# Redesigning a nanobody against an acylphosphatase

The target is an acylphosphatase from Alphaproteobacteria, possibly a single domain of the protein.

Target sequence: MSVRVIVRGHVQGVGFRAWTAATARSYQLSGWVRNRSDGTVEAIFHGDKDDVSAMLEACEDGPLAARVQAIDTETIDSGQIEPGFRQKPTLMTA

The binder is a nanobody (VHH) of 113 residues, numbered sequentially along the chain, as is the target.

Starting design: DVQLQASGGGSVQAGGSLRLSCVASQNIENFLMMGWYRQVPGSQRERVALIFEDDLIYAGSVEGRFTISRDNAKNSIYLQMNNLKPEDSAVYYCRAFDRRFYWGQGTQVTVSS

Predicted structure:
Amino acid sequence: MSVRVIVRGHVQGVGFRAWTAATARSYQLSGWVRNRSDGTVEAIFHGDKDDVSAMLEACEDGPLAARVQAIDTETIDSGQIEPGFRQKPTLMTA
Amino acid sequence: DVQLQASGGGSVQAGGSLRLSCVASQNIENFLMMGWYRQVPGSQRERVALIFEDDLIYAGSVEGRFTISRDNAKNSIYLQMNNLKPEDSAVYYCRAFDRRFYWGQGTQVTVSS
């Protein structure tokens, strides 16, 4: 299963991407995480439904300095998700 | 905000059955996750059953005895609990995810031997 998320709130500059990568790897999830220039964090989580659901629950808290206000989700086709979990460069959203 | 109202708790002898209901304040058709959690005093809340999109996920201790279901027309999920054991005694909470996680109020289930 693959889910794209947009995490909103006080979520940049608080170690969110590093925390996400470490946590996703602990659940053996594939995907990636990046900042967006609009202040949000975007991620894709791919793996077993139990692990994806646990990851989404963890994202509600995030790292200690984060204040998550909303998590927008979209289920996507898993055919384009490469193995492993990585951090990607910031997306400039115009 | 989503508000969740759980009901259907009560007292029952071991081997008995109860059905819990959770009514949401909004249409639940597009919620990514809805489920049941339980808590005994002094412990953390634990997941009992979850609907994740169309898939059902159960804790090992309740698999085969409990059934989670949803009725989108009534904005409700249910937990059918069969062959209840004293260790199933807890406060049961429903939880939903729609952009944020929401908890319902608890409903007490007490199973006497």

Nothing here is measured: all structures and effects on binding are model predictions.

The nanobody sits across a target helix and the neighbouring strands. Its CDR1 residues L32 and M33 touch target T73, S53 and L56. In CDR2, F52 lies against target M1, K49, V52 and S53. Framework residues Y37 and R47 join R95 of CDR3 around target E57. Further along CDR3, F97 and F101 supply aromatic contacts, and R99 forms a backbone hydrogen bond with target I71.

Each mutant carries one replacement and is compared with the parent, the best design up to that point.

## 1. R to G at position 100

With R to G at position 100, predicted binding is much weaker, and the parent stays. This CDR3 arginine rests against target Q69, whereas the mutant cannot be placed reliably on the target. Glycine removes the side chain and frees the backbone, so it may loosen the loop as well as lose the contact.

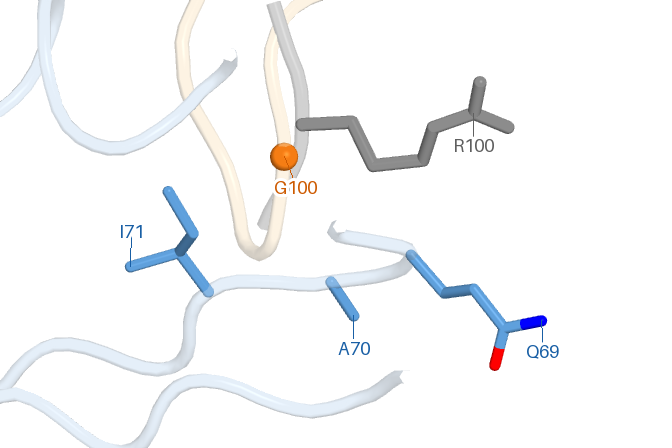
R to G at position 100 near target Q69, A70 and I71, with the old side chain gray, the new one orange and target residues blue. Dashes in these pictures mark polar contacts in a single prediction; the discussion ignores those that don't recur across predictions.

## 2. F to H at position 52

The mutant with F to H at position 52 is expected to be a far weaker binder and is set aside. In the parent, this CDR2 ring meets target M1, K49, V52 and S53. Histidine yields no dependable binding pose, perhaps because a smaller, polar ring suits this partly oily patch poorly.

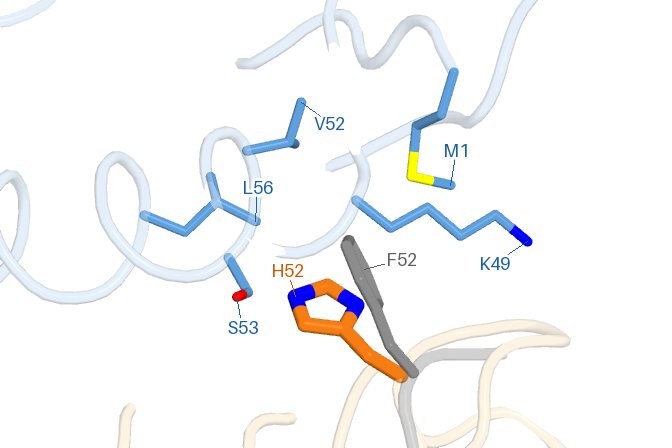
F to H at position 52, overlaid on the parent's pose, beside target M1, K49, V52, S53 and L56.

## 3. L to F at position 32

Changing L to F at position 32 makes predicted binding stronger, and this mutant becomes the parent. The CDR1 leucine touches only target T73, while phenylalanine also reaches V3 and L56, plausibly filling a hydrophobic space between strand and helix. Nearby, binder F52 gains contact with target L56, and binder E53 stops nestling against target M1 and T75.

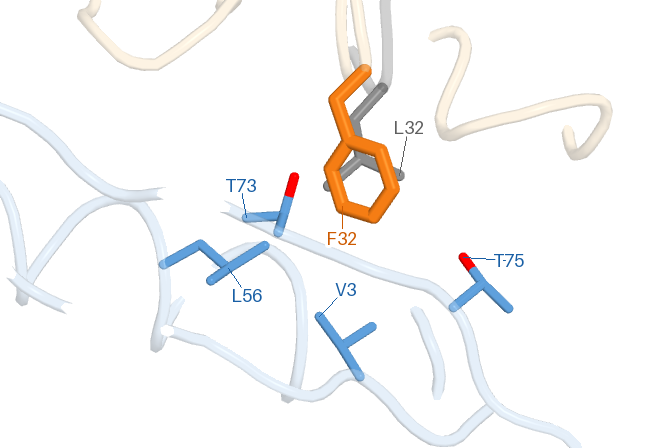
L to F at position 32 among target V3, L56, T73 and T75.

## 4. F to W at position 32

F to W at position 32 gives weaker predicted binding, so phenylalanine stays. Tryptophan keeps target V3 and T73 and adds E74 and T75, but loses L56, as does binder M33. The larger ring seems to lie toward the strand at the expense of hydrophobic contact with the helix.

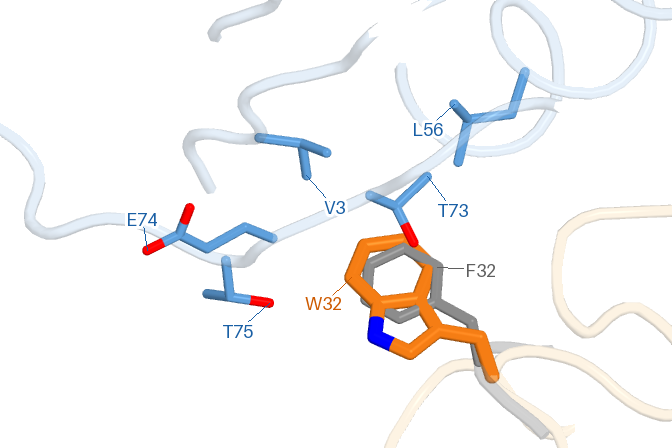
F to W at position 32 with target V3, L56, T73, E74 and T75.

## 5. E to A at position 53

With E to A at position 53, the design is expected to be a stronger binder and takes over as parent. The CDR2 glutamate hydrogen-bonds to target T75; alanine only grazes M1 and T75, while binder M33 gains contact with target E57. The hydrogen bond may not repay the cost of partly burying a charge.

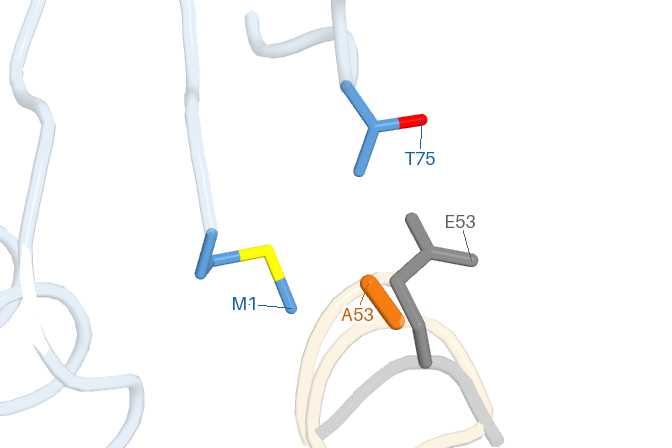
E to A at position 53 next to target M1 and T75.

## 6. D to E at position 55

Predicted binding is stronger after D to E at position 55, and the replacement is carried forward. In the current parent, this CDR2 aspartate touches target K49 without a salt bridge. Glutamate forms one and also contacts target M1, probably thanks to its extra methylene, although binder M33 loses touch with target L56.

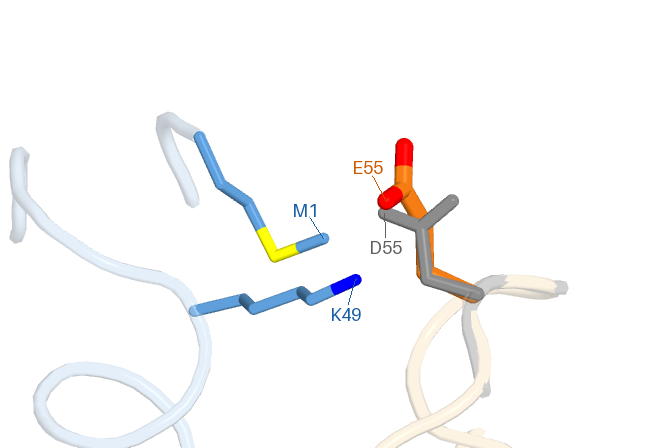
D to E at position 55 beside target M1 and K49.

## 7. A to F at position 53

A to F at position 53 is expected to make a weaker binder, so alanine remains. The ring adds target T75 to alanine's contact with M1, but binder F32 loses target V3, L56 and E74. Bulk here appears to displace a more useful neighbour.

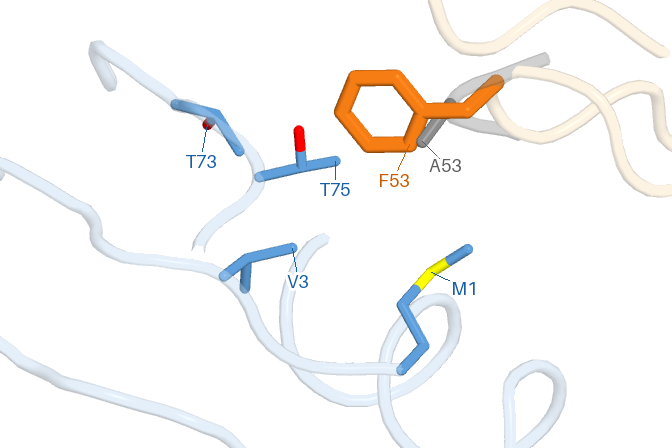
A to F at position 53 near target M1, V3, T73 and T75.

## 8. A to P at position 53

For A to P at position 53, predicted binding is far weaker, and the parent is unchanged. Alanine touches target M1, but the proline mutant has no trustworthy placement. Proline restricts backbone angles and lacks an amide hydrogen, which could distort CDR2 right beside binder F52.

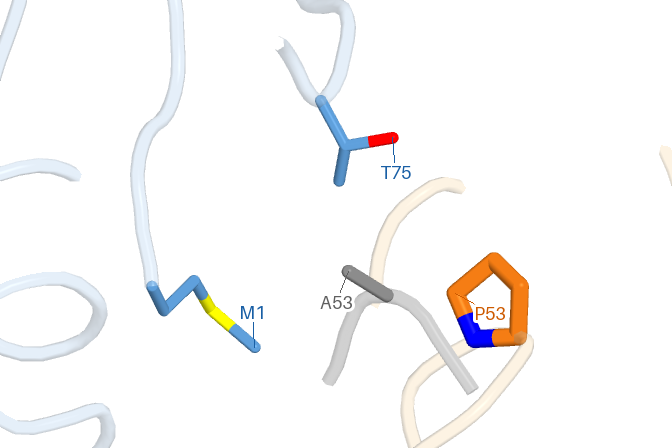
A to P at position 53, superimposed on the parent's pose, with target M1 and T75.

## 9. R to M at position 95

Replacing R with M at position 95 weakens predicted binding, and arginine is retained. This CDR3 residue forms salt bridges with E57 and E60 on the target helix. Methionine is long but neutral and makes no persistent target contact, which suggests that the charge matters.

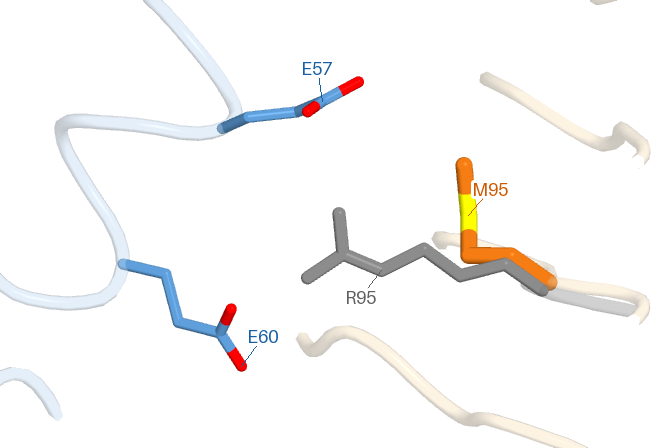
R to M at position 95 facing target E57 and E60.

## 10. R to Y at position 95

The mutant with R to Y at position 95 is expected to be a much weaker binder and is dropped. Tyrosine hydrogen-bonds to target E57, but the salt bridges to E57 and E60 are gone. A neutral hydroxyl is probably a poor substitute for a positive charge, and the rigid ring may also fit awkwardly.

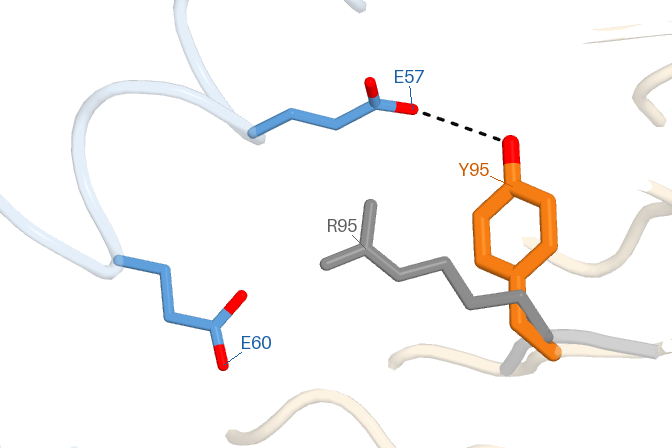
R to Y at position 95 opposite target E57 and E60.

## 11. F to Y at position 97

F to Y at position 97 leaves predicted binding far weaker, so the parent stands. This CDR3 ring keeps its contacts with target L56, I71 and T73, and tyrosine adds hydrogen bonds to T73 and the I71 backbone. The contacts do not explain the drop; stripping water from the hydroxyl is one possible cost.

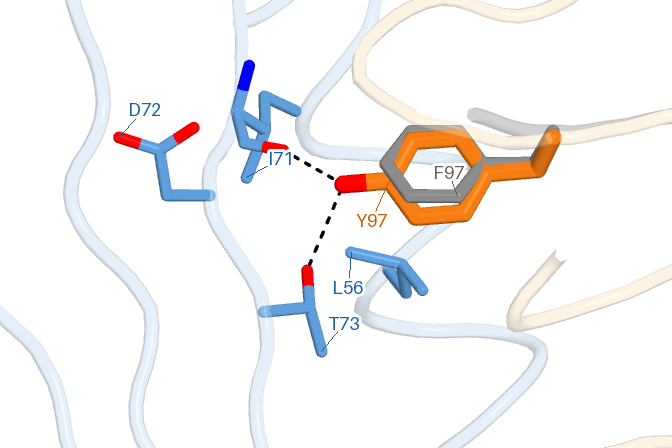
F to Y at position 97 among target L56, I71, D72 and T73.

## 12. R to V at position 95

Predicted binding is weaker with V in place of R at position 95, and arginine stays. Short, nonpolar valine gives up the salt bridges to target E57 and E60 and holds no steady contact. As with methionine and tyrosine, the missing charge is a likely cause.

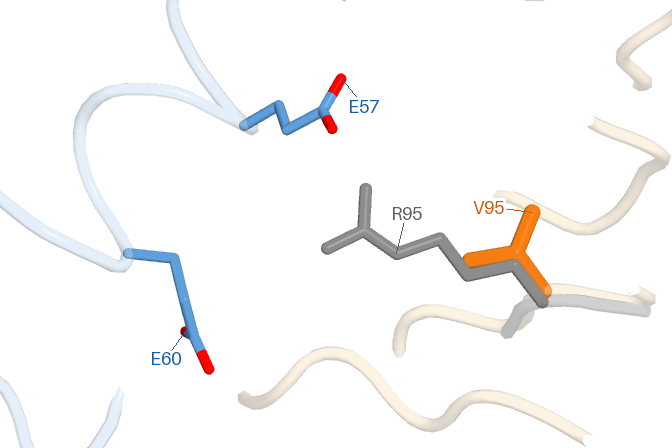
R to V at position 95 with target E57 and E60.

## 13. F to W at position 52

F to W at position 52 is expected to give a far weaker binder and is not adopted. Tryptophan preserves contact with target M1, V52 and S53 and adds L56, while binder M33 loses target E57. These shifts hardly account for so large a loss, though the bigger ring may strain the fit.

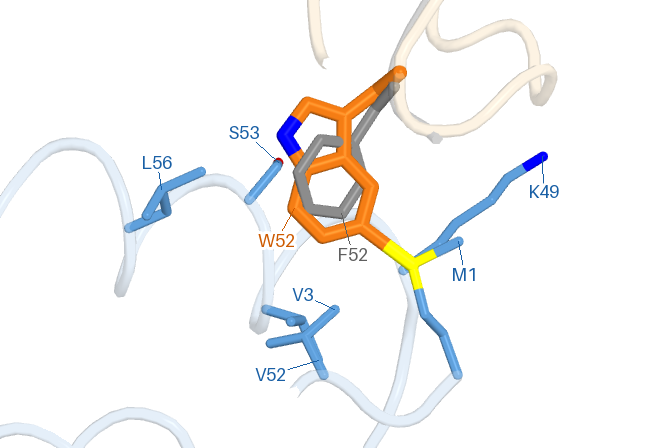
F to W at position 52 near target M1, V3, K49, V52, S53 and L56.

## 14. F to S at position 101

After F to S at position 101, predicted binding is weaker, and the parent is kept. The CDR3 phenylalanine covers target L56, E57 and E60 along the helix. Serine instead hydrogen-bonds to E60, and binder F97 loses target I71. The polar bonds apparently cannot replace the ring's broad contact.

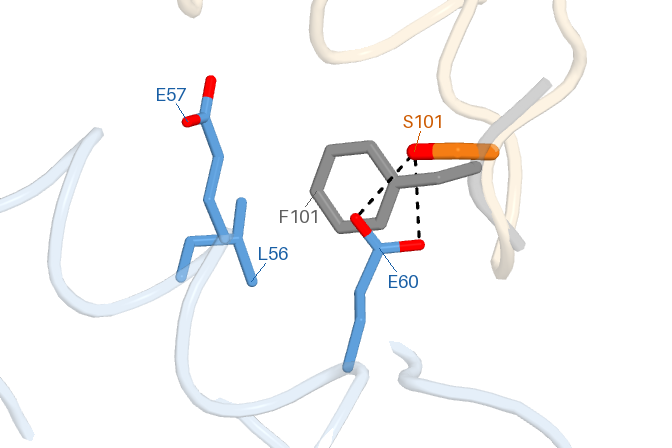
F to S at position 101 beside target L56, E57 and E60.

## 15. L to F at position 56

With L to F at position 56 of the binder, predicted binding is essentially unchanged, and leucine stays. Either residue at this CDR2 position hydrogen-bonds to target K49 through its own backbone. Neither side chain engages the target, which probably explains the indifference.

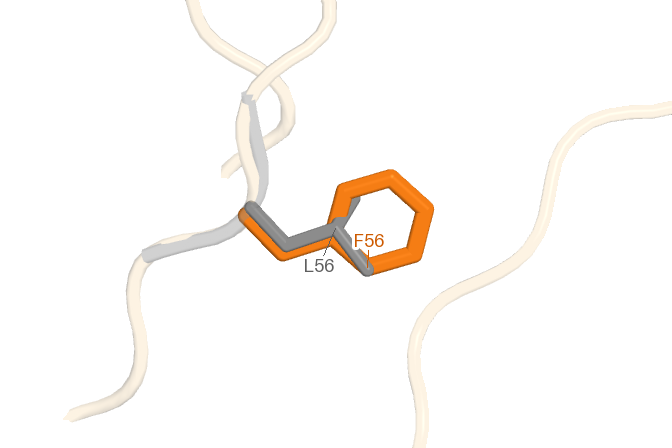
L to F at binder position 56, with no target residue close enough to draw.

## 16. F to L at position 52

Changing F to L at position 52 makes predicted binding much weaker, so phenylalanine remains. Leucine keeps target M1 and S53 but trades V52 for K49, and binder F97 loses target L56. Together with histidine and tryptophan, this suggests that the site needs phenylalanine's size and shape, beyond simple hydrophobicity or aromaticity.

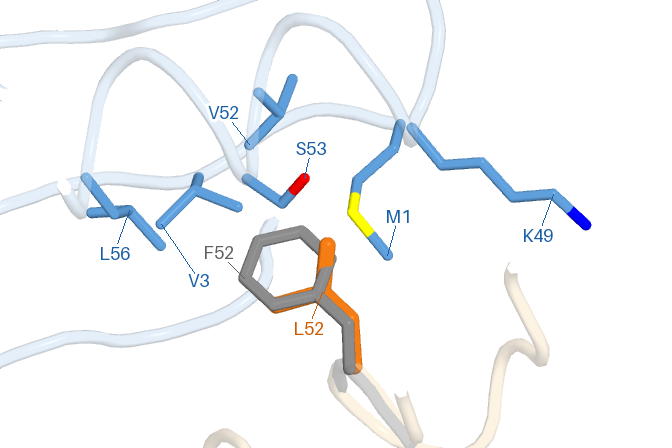
F to L at position 52 among target M1, V3, K49, V52, S53 and L56.

## 17. F to W at position 32

Now in a parent carrying A53 and E55, F to W at position 32 is again expected to give a weaker binder and is discarded. Phenylalanine here touches target V3, L56, T73, E74 and T75; tryptophan retains only V3 and T73. Loss of target L56 is common to both tryptophan mutants, making it a plausible cause.

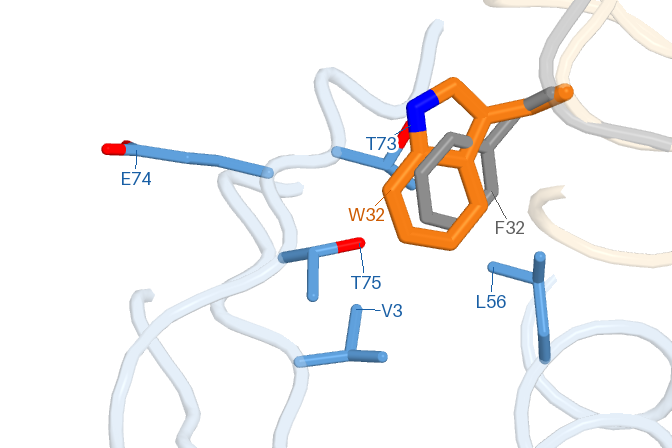
F to W at position 32 near target V3, L56, T73, E74 and T75.

## What this target wants from a binder

The best design is mutant 6, which combines L to F at position 32, E to A at position 53 and D to E at position 55. It is expected to be a much stronger binder than the starting design, and its interface is modelled with confidence.

Final design: DVQLQASGGGSVQAGGSLRLSCVASQNIENFFMMGWYRQVPGSQRERVALIFADELIYAGSVEGRFTISRDNAKNSIYLQMNNLKPEDSAVYYCRAFDRRFYWGQGTQVTVSS

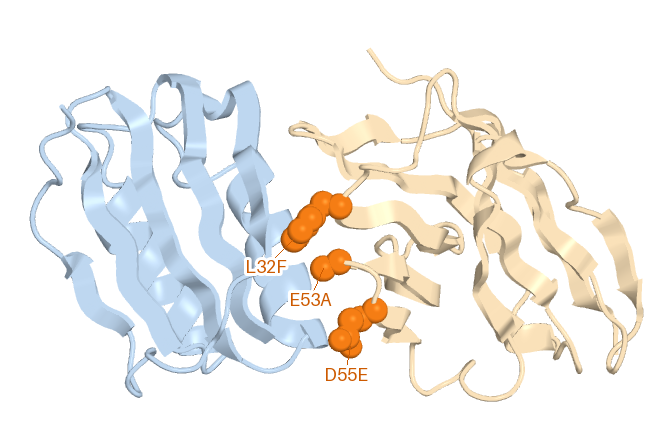
The final complex, with the target pale blue, the binder pale orange and side chains that differ from the start as orange spheres.

The predictions favor phenylalanine at binder positions 32, 52, 97 and 101, covering the largely hydrophobic surface around target M1, V3, V52, L56 and I71. They also favor complementary charges: binder R95 facing target E57 and E60, and binder E55 reaching target K49. Alanine does best of the residues tried at binder position 53, arginine is preferred to glycine at 100, and 56 accepts leucine or phenylalanine. Binder Y37, R47 and R99 supply polar contacts but are never varied, so their importance is untested.

The predictions argue against tryptophan at binder position 32 or 52, histidine or leucine at 52, bulk or proline at 53, and a neutral residue at 95. They also disfavor tyrosine at 97 and serine at 101, where added hydrogen bonds come with weaker predicted binding than a plain, well-fitted ring provides.